The target is phosphopantetheinyl transferase from Phenylobacterium.

Target sequence: MAHAALRSVLAGYLTRPPSEVTFVVNDWGKLSVPGGPYFSLAHSDDLAVIAVDPEREVGIDLETGSIGLTRDEVTHVLSPDELADPRERDLAQADLLRLWVRKEAILKSLGKGVAYDPQRVTVGFHSVDFDRWREVSTVDDGARHNFHMLDIRMEGVTCAVARRDHPLTRGSIALRSWSPTSQAF

Starting binder sequence: MKAIIIFNAKGVTIIIWYDGVVKVYLRDEDDEDYLVVLEPGRVRIYRIDEDGEEELVEEIEADEVEIEIN

Here is the predicted structure of the unmutated complex.
């Protein structure tokens, strides 16, 4: 189901039949489609989400319900700088899950998958909800990367999306504000 | 069931496949709060005021829906 749904979505972006969409997998386990938009898939239980961005790397991750993450499990994925941060000791259970999900979303937006060592990336501790896009910086292998992150706030679900920024180069800005969406038919 | 949410501020599109009820909380660029209730065959959007009261502002009966948020 997941690949068929992905193929259908990506076929629209590529203006190709779904049967002609071919996935490749990088050395870190992340899927891509040559010539297609950036995307990231996550699923848990009966919920699946895909984030798509035609111009920027994107990562999304989610967990449903209360996964019994222990402090030991979370600290196993923390970078040395994160382990040295005294805030690590004070994380509540909900904060641990949120850290986990946000870190996974950032790793996916860096093109990393399950085979990449998460201890190599420093994301940092953020205890507040990202109810609007927030700037987040991380360090991966000595290089700084900037993202905008958002929590997709769904009841009973911890979900985060990370959109990779280019290295800061000023460009033109156009802003448009919008009321809640009406359905386009 | 499928819901498409387009976050126009960053050009990110989220596609959600769901079975059952999913409640999504969103905030637009004017800091208005919304609750989107995704159900089989129906999507409802409520605006949430400062007291937490919900006012229905949009309802569509469909198996697939597209929602844009600024």
């Amino acid at each position: 189901m997941a690949h068929a749904a992905l193929r259908s979505v990506l076929a629209g972006y590529l203006t190709r039949p779904p049967s002609e969409v071919t996935f490749v997998v990088n050395d870190w386990g992340k899927l891509s489609v040559p010539g297609g938009p950036y995307f990231s898939l996550a699923h848990s239980d009966d919920l699946a989400v895909i984030a798509v961005d035609p111009e920027r790397e994107v990562g999304i991750d989610l967990e449903t319900g209360s996964i019994g993450l222990t402090r030991d499990e979370v600290t196993h994925v923390l970078s040395p700088d994160e382990l040295a941060d005294p805030r690590e000791r004070d994380l509540a259970q909900a904060d641990l899950l949120r850290l986990w999900v946000r870190k996974e979303a950032i790793l996916k937006s860096l093109g990393k998958g399950v085979a990449y060592d998460p201890q190599r990336v420093t994301v940092g501790f953020h205890s507040v909800d990202f109810d609007r896009w927030r700037e987040v910086s991380t360090v991966d292998d000595g290089a700084r990367h900037n993202f905008h992150m958002l929590d997709i706030r769904m009841e009973g679900v911890t979900c985060a999306v990370a959109r990779r920024d280019h290295p800061l180069t000023r460009g033109s800005i156009a802003l448009r504000s919008w009321s809640p969406t009406s359905q386009a038919f | 069931m499928k819901a498409i949410i387009i976050f126009n501020a960053k050009g990110v599109t989220i596609i959600i496949w769901y079975d059952g009820v999913v409640k999504v909380y969103l905030r637009d660029e004017d800091d208005e709060d919304y609750l989107v209730v995704l159900e089989p065959g129906r999507v409802r959007i409520y605006r949430i005021d400062e007291d937490g009261e919900e006012e229905l502002v949009e309802e569509i009966e469909a198996d697939e829906v597209e929602i844009e948020i600024n």

All structures and binding outcomes here are computed predictions, not measurements.

## Candidate 1: position 10

Carrying K to I at position 10, the binder is predicted to bind better than the starting design. This loop residue lies against target W133, H148 and R163 and hydrogen bonds to the R163 backbone, both before and after. Isoleucine plausibly suits the aromatic rings while removing a positive charge near the arginine. The pose shifts, and binder I14 gains target V161. This becomes the working design.

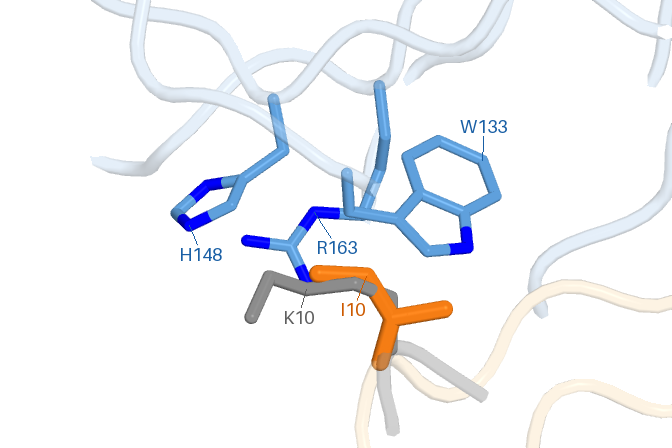
K to I at position 10 beside target W133, H148 and R163, with the old side chain gray, the new one orange and target residues blue. Here and below, any dashes link polar atoms that lie close in one sampled model; the discussion ignores those that don't recur across predictions.

## Candidate 2: positions 7 and 24

With F to V at position 7 and V to L at position 24, the modelled hold is looser than the working design's. In the first strand, F7 rests on target W133 and L150, which valine seems too short to reach. Position 24, in the third strand, keeps target M154, while binder I14 loses target A51, I60 and V161. The missing ring is a plausible but unproven cause, and neither replacement is kept.

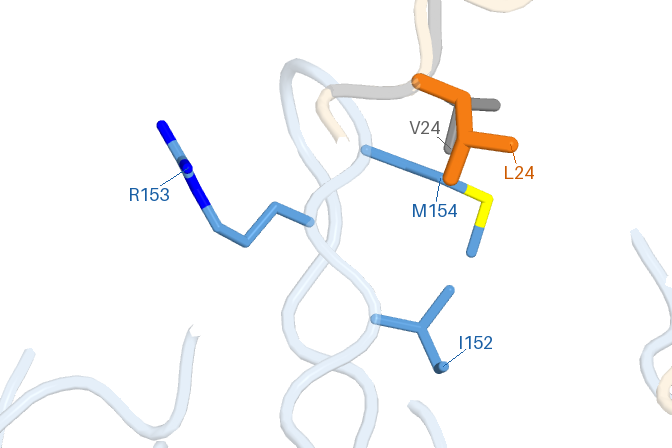
V to L at position 24, with target I152, R153 and M154.

## Candidate 3: positions 10 and 27

The sequence containing I to K at position 10 and R to K at position 27 is predicted to bind more loosely. K10 retains only its packing against target R163. In the third strand, K27 still touches target D131 but lacks arginine's salt bridge to it. Either loss could matter, and both replacements are dropped.

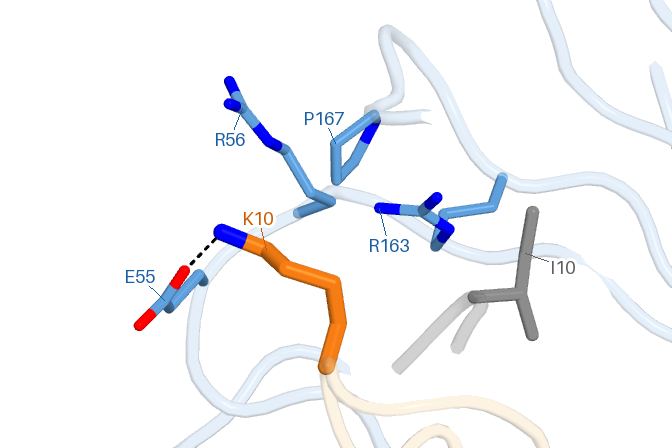
I to K at position 10, with target E55, R56, R163 and P167.

## Candidate 4: positions 10 and 23

Next come I to P at position 10 and K to L at position 23, and predicted affinity worsens sharply. Proline keeps target W133 and R163 but loses H148 and the hydrogen bond to the R163 backbone, perhaps because it constrains the loop. Position 23, in the third strand, keeps its packing and backbone pairing with target E155. Suspicion falls on proline, though it is not tested alone, and the pair is discarded.

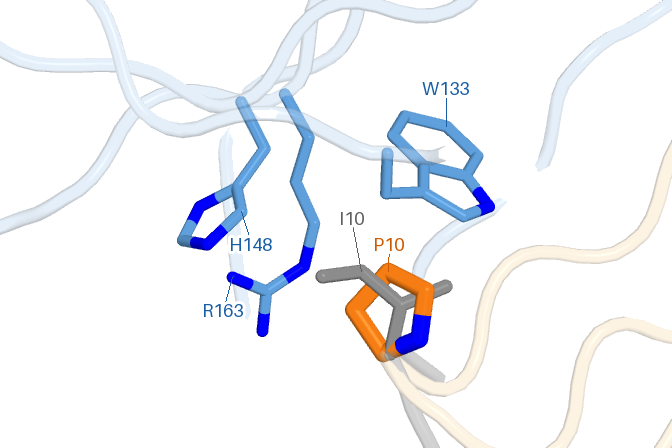
I to P at position 10, with target W133, H148 and R163.

## Candidate 5: position 10

The variant with I to D at position 10 is modelled as a weaker binder. Aspartate preserves the hydrogen bond to the target R163 backbone but trades packing on W133, H148 and R163 for L168. A short, charged side chain seems a poor cover for those rings, and new contacts with target I173 and L175 elsewhere do not compensate. I10 stays.

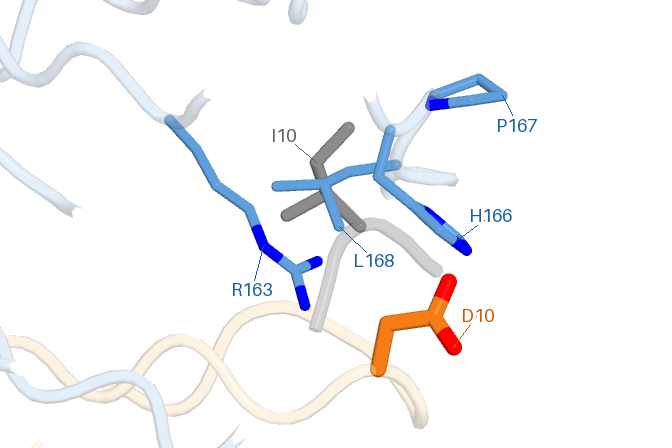
I to D at position 10, with target R163, H166, P167 and L168.

## Candidate 6: position 12

Introduced into the working design, V to D at position 12 is a large predicted setback. In the second strand, valine packs against target W133 and R163. Aspartate forms a salt bridge with R163 but leaves W133 and sits near the like charge of target D53, while binder I10 loses H148 and R163. The salt bridge apparently cannot pay for this disruption, so V12 remains.

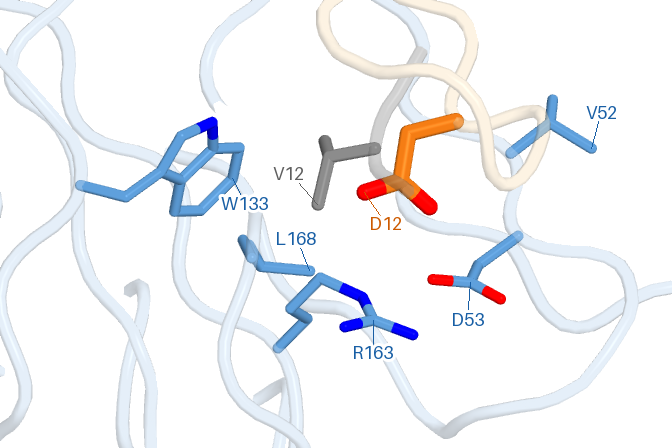
V to D at position 12, with target V52, D53, W133, R163 and L168.

## Candidate 7: positions 7 and 19

Carrying F to Y at position 7 and D to E at position 19, the binder improves in predicted binding. Tyrosine keeps an aromatic ring on target W133 and L150. The longer loop residue E19 reaches target M1, though it remains near the like charge of target D46. Nearby, binder W17 exchanges target V9 and I50 for M1 and A48. The credit cannot be divided, and both replacements enter the working design.

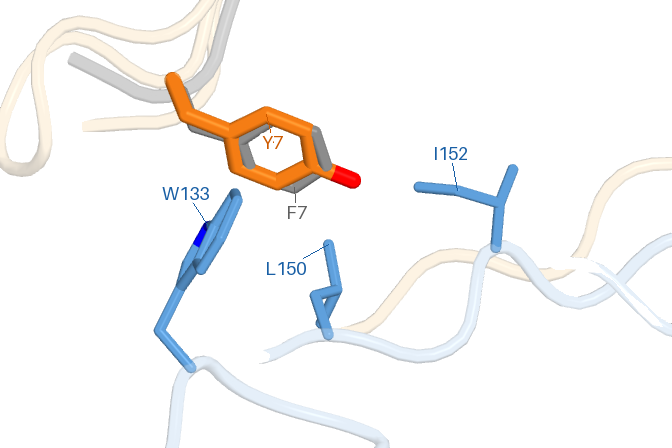
F to Y at position 7, with target W133, L150 and I152.

## Candidate 8: position 10

Judged against this working design, I to K at position 10 gives a looser predicted hold. Lysine makes the same contacts with target W133, H148 and R163, so its charge near R163 may be the drawback. Binder V12 also loses target D53, and binder E19 loses M1. Isoleucine is retained.

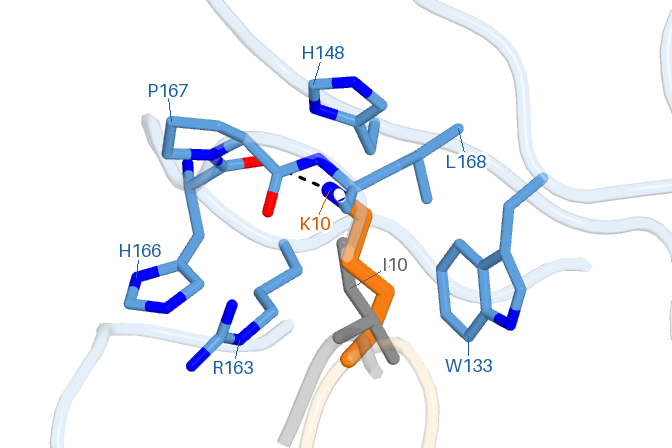
I to K at position 10, with target W133, H148, R163 and neighbors.

## Candidate 9: position 17

The sequence containing W to L at position 17 is expected to bind more tightly. This second-strand residue keeps its backbone pairing with target A48 and its packing on A5 and A48, while exchanging M1 for I50. The pose shifts, and the smaller leucine may settle more easily where the target's helix meets its strand. L17 joins the working design.

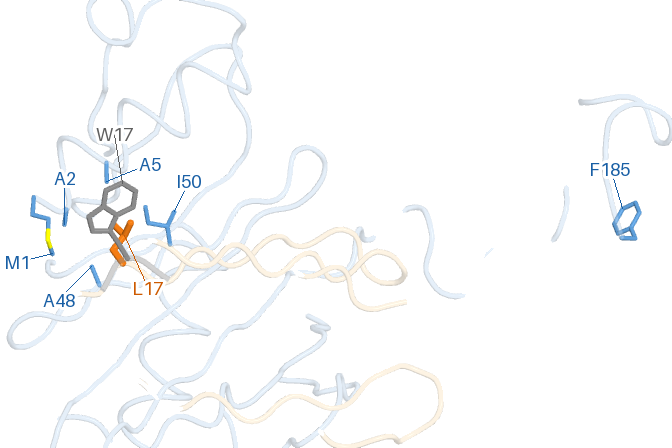
W to L at position 17, with target M1, A5, A48, I50 and neighbors.

## Candidate 10: positions 14 and 27

With I to L at position 14 and R to F at position 27, computed affinity worsens. In the second strand, L14 keeps target A51 but swaps I60 and V161 for I152. F27 lies against target F130, D131 and R153 but cannot form the D131 salt bridge. The pose shifts, and binder D31 loses its salt bridge to target R132. Either replacement could be responsible, and neither is kept.

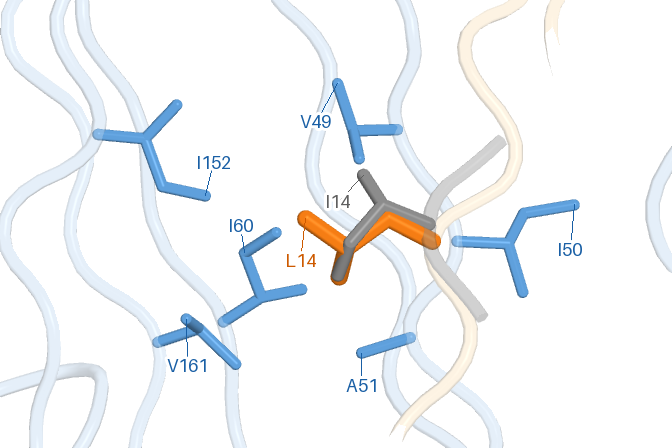
I to L at position 14, with target A51, I60, I152, V161 and neighbors.

## Candidate 11: position 31

The variant with D to Y at position 31 emerges as a much weaker binder in the model. In the fourth strand, aspartate forms a salt bridge with target R132; tyrosine offers packing and a hydrogen bond, but no charge. As the pose shifts, binder Y7 loses target W133, and binder I14 loses A51 and I60. The charge pair may help position the whole binder, and D31 stays.

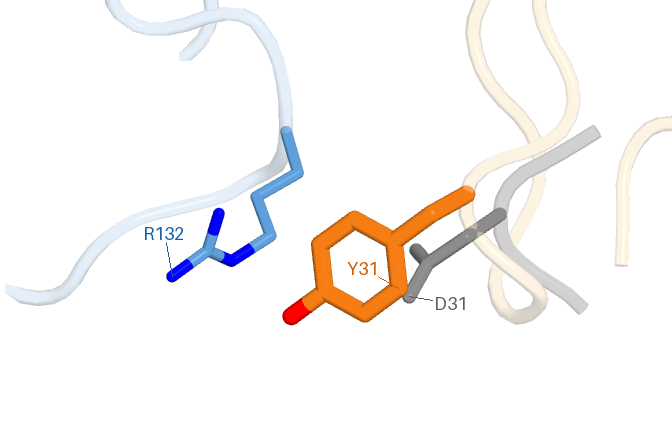
D to Y at position 31, with target R132.

## Candidate 12: position 27

Introducing R to H at position 27 is about neutral for predicted binding. Arginine forms a salt bridge with target D131 but sits near the positive R132. Histidine gives up that bridge and instead packs against and hydrogen bonds to R132. Loss and gain may roughly cancel, and the working design keeps R27.

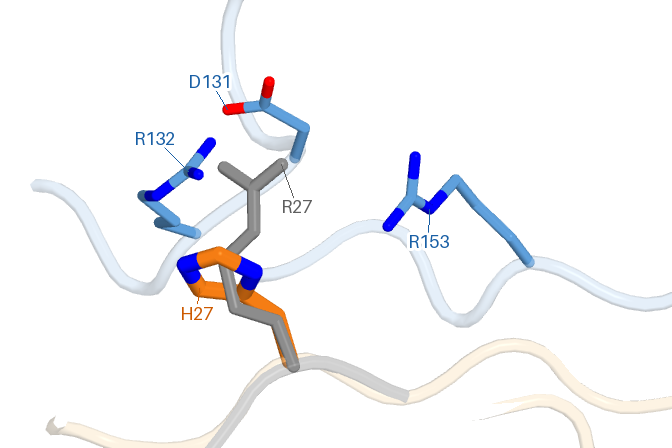
R to H at position 27, with target D131, R132 and R153.

## Candidate 13: position 16

Carrying I to L at position 16, the binder is essentially unchanged in predicted binding. This second-strand residue keeps target M154 and adds V49, while binder L17 loses target I50. Either branched hydrophobic side chain seems adequate here, and I16 is retained.

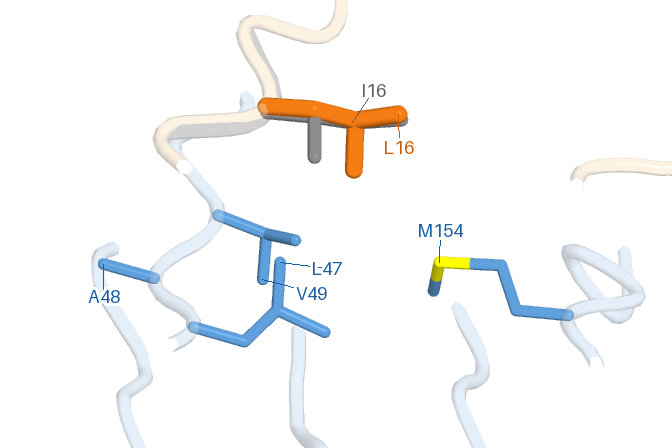
I to L at position 16, with target L47, A48, V49 and M154.

## Candidate 14: position 24

With V to A at position 24, the modelled hold is neither noticeably firmer nor looser. Valine packs against target M154, whereas alanine only grazes R153 and M154, and binder Y25 gains packing on target E155. The valine probably contributes little, though it remains in the working design.

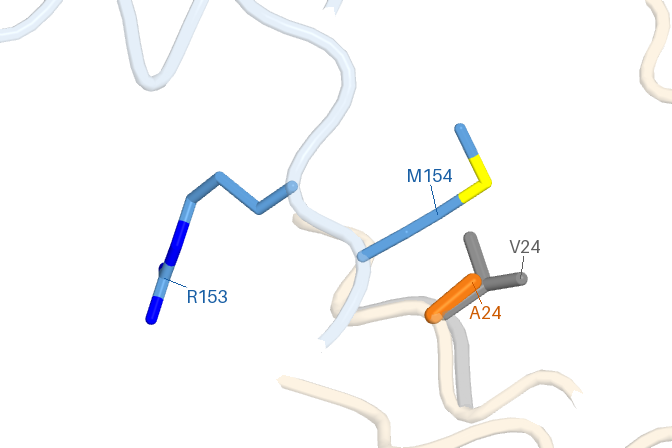
V to A at position 24, with target R153 and M154.

## Candidate 15: position 10

The current sequence with I to K at position 10 is predicted to bind far more loosely. Lysine keeps target W133 and the bond to the R163 backbone but loses packing on H148 and R163, again consistent with an unwelcome charge. The pose shifts, with binder Y7 leaving target W133 and binder I14 leaving A51 and I60. A new salt bridge from binder E68 to target R176 does not compensate, and I10 stays.

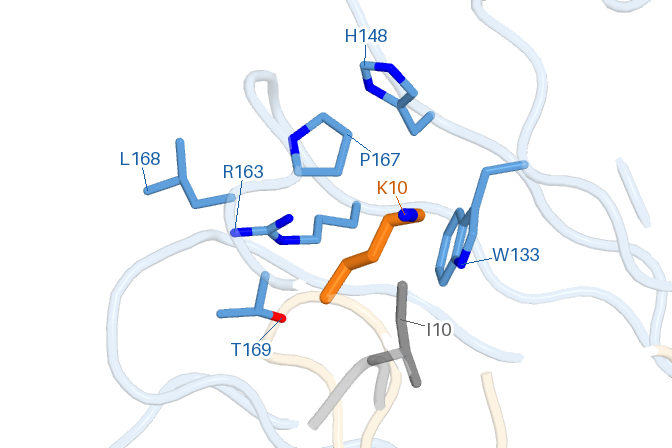
I to K at position 10, with target W133, H148, R163 and neighbors.

## Candidate 16: position 31

For D to S at position 31, predicted affinity falls steeply. Serine loses the salt bridge to target R132 and finds no lasting contact in its place. The pose shifts, and binder I14 loses target A51, I60 and V161. Since small and large neutral side chains both fare poorly here, the negative charge is probably what matters. D31 is kept.

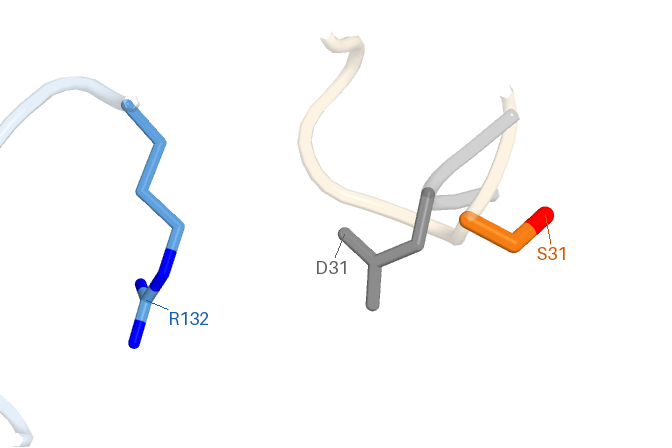
D to S at position 31, with target R132.

## What the target wants

The best design is candidate 9, which combines Y7, I10, L17 and E19. It has a confidently modelled interface and is predicted to bind far better than the start.

Final binder sequence: MKAIIIYNAIGVTIIILYEGVVKVYLRDEDDEDYLVVLEPGRVRIYRIDEDGEEELVEEIEADEVEIEIN

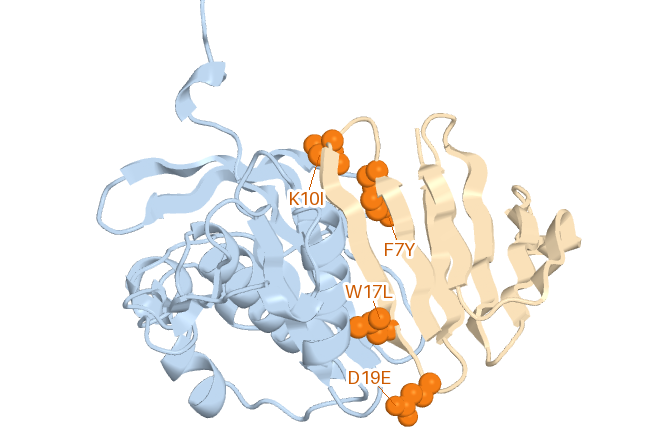
The final complex, with the target pale blue, the binder pale orange and side chains that differ from the start as orange spheres.

The predictions favor a binder that pairs its backbone with the target along two edges: binder T13, I15 and L17 with target V52, I50 and A48, and binder K23 and Y25 with target E155 and R153.

Around target W133 and R163, they favor nonpolar packing from isoleucine at binder position 10, valine at 12 and, less certainly, an aromatic ring at 7. Leucine is preferred to tryptophan at 17. Binder I14 looks worth preserving, since several weaker candidates lose its packing on target A51, I60 or V161. The charge with the clearest support is binder D31, opposite target R132.

Predicted binding tolerates leucine at binder position 16, alanine at 24 and histidine at 27. The changes to avoid are lysine, aspartate and probably proline at 10, aspartate at 12, and loss of the negative charge at 31.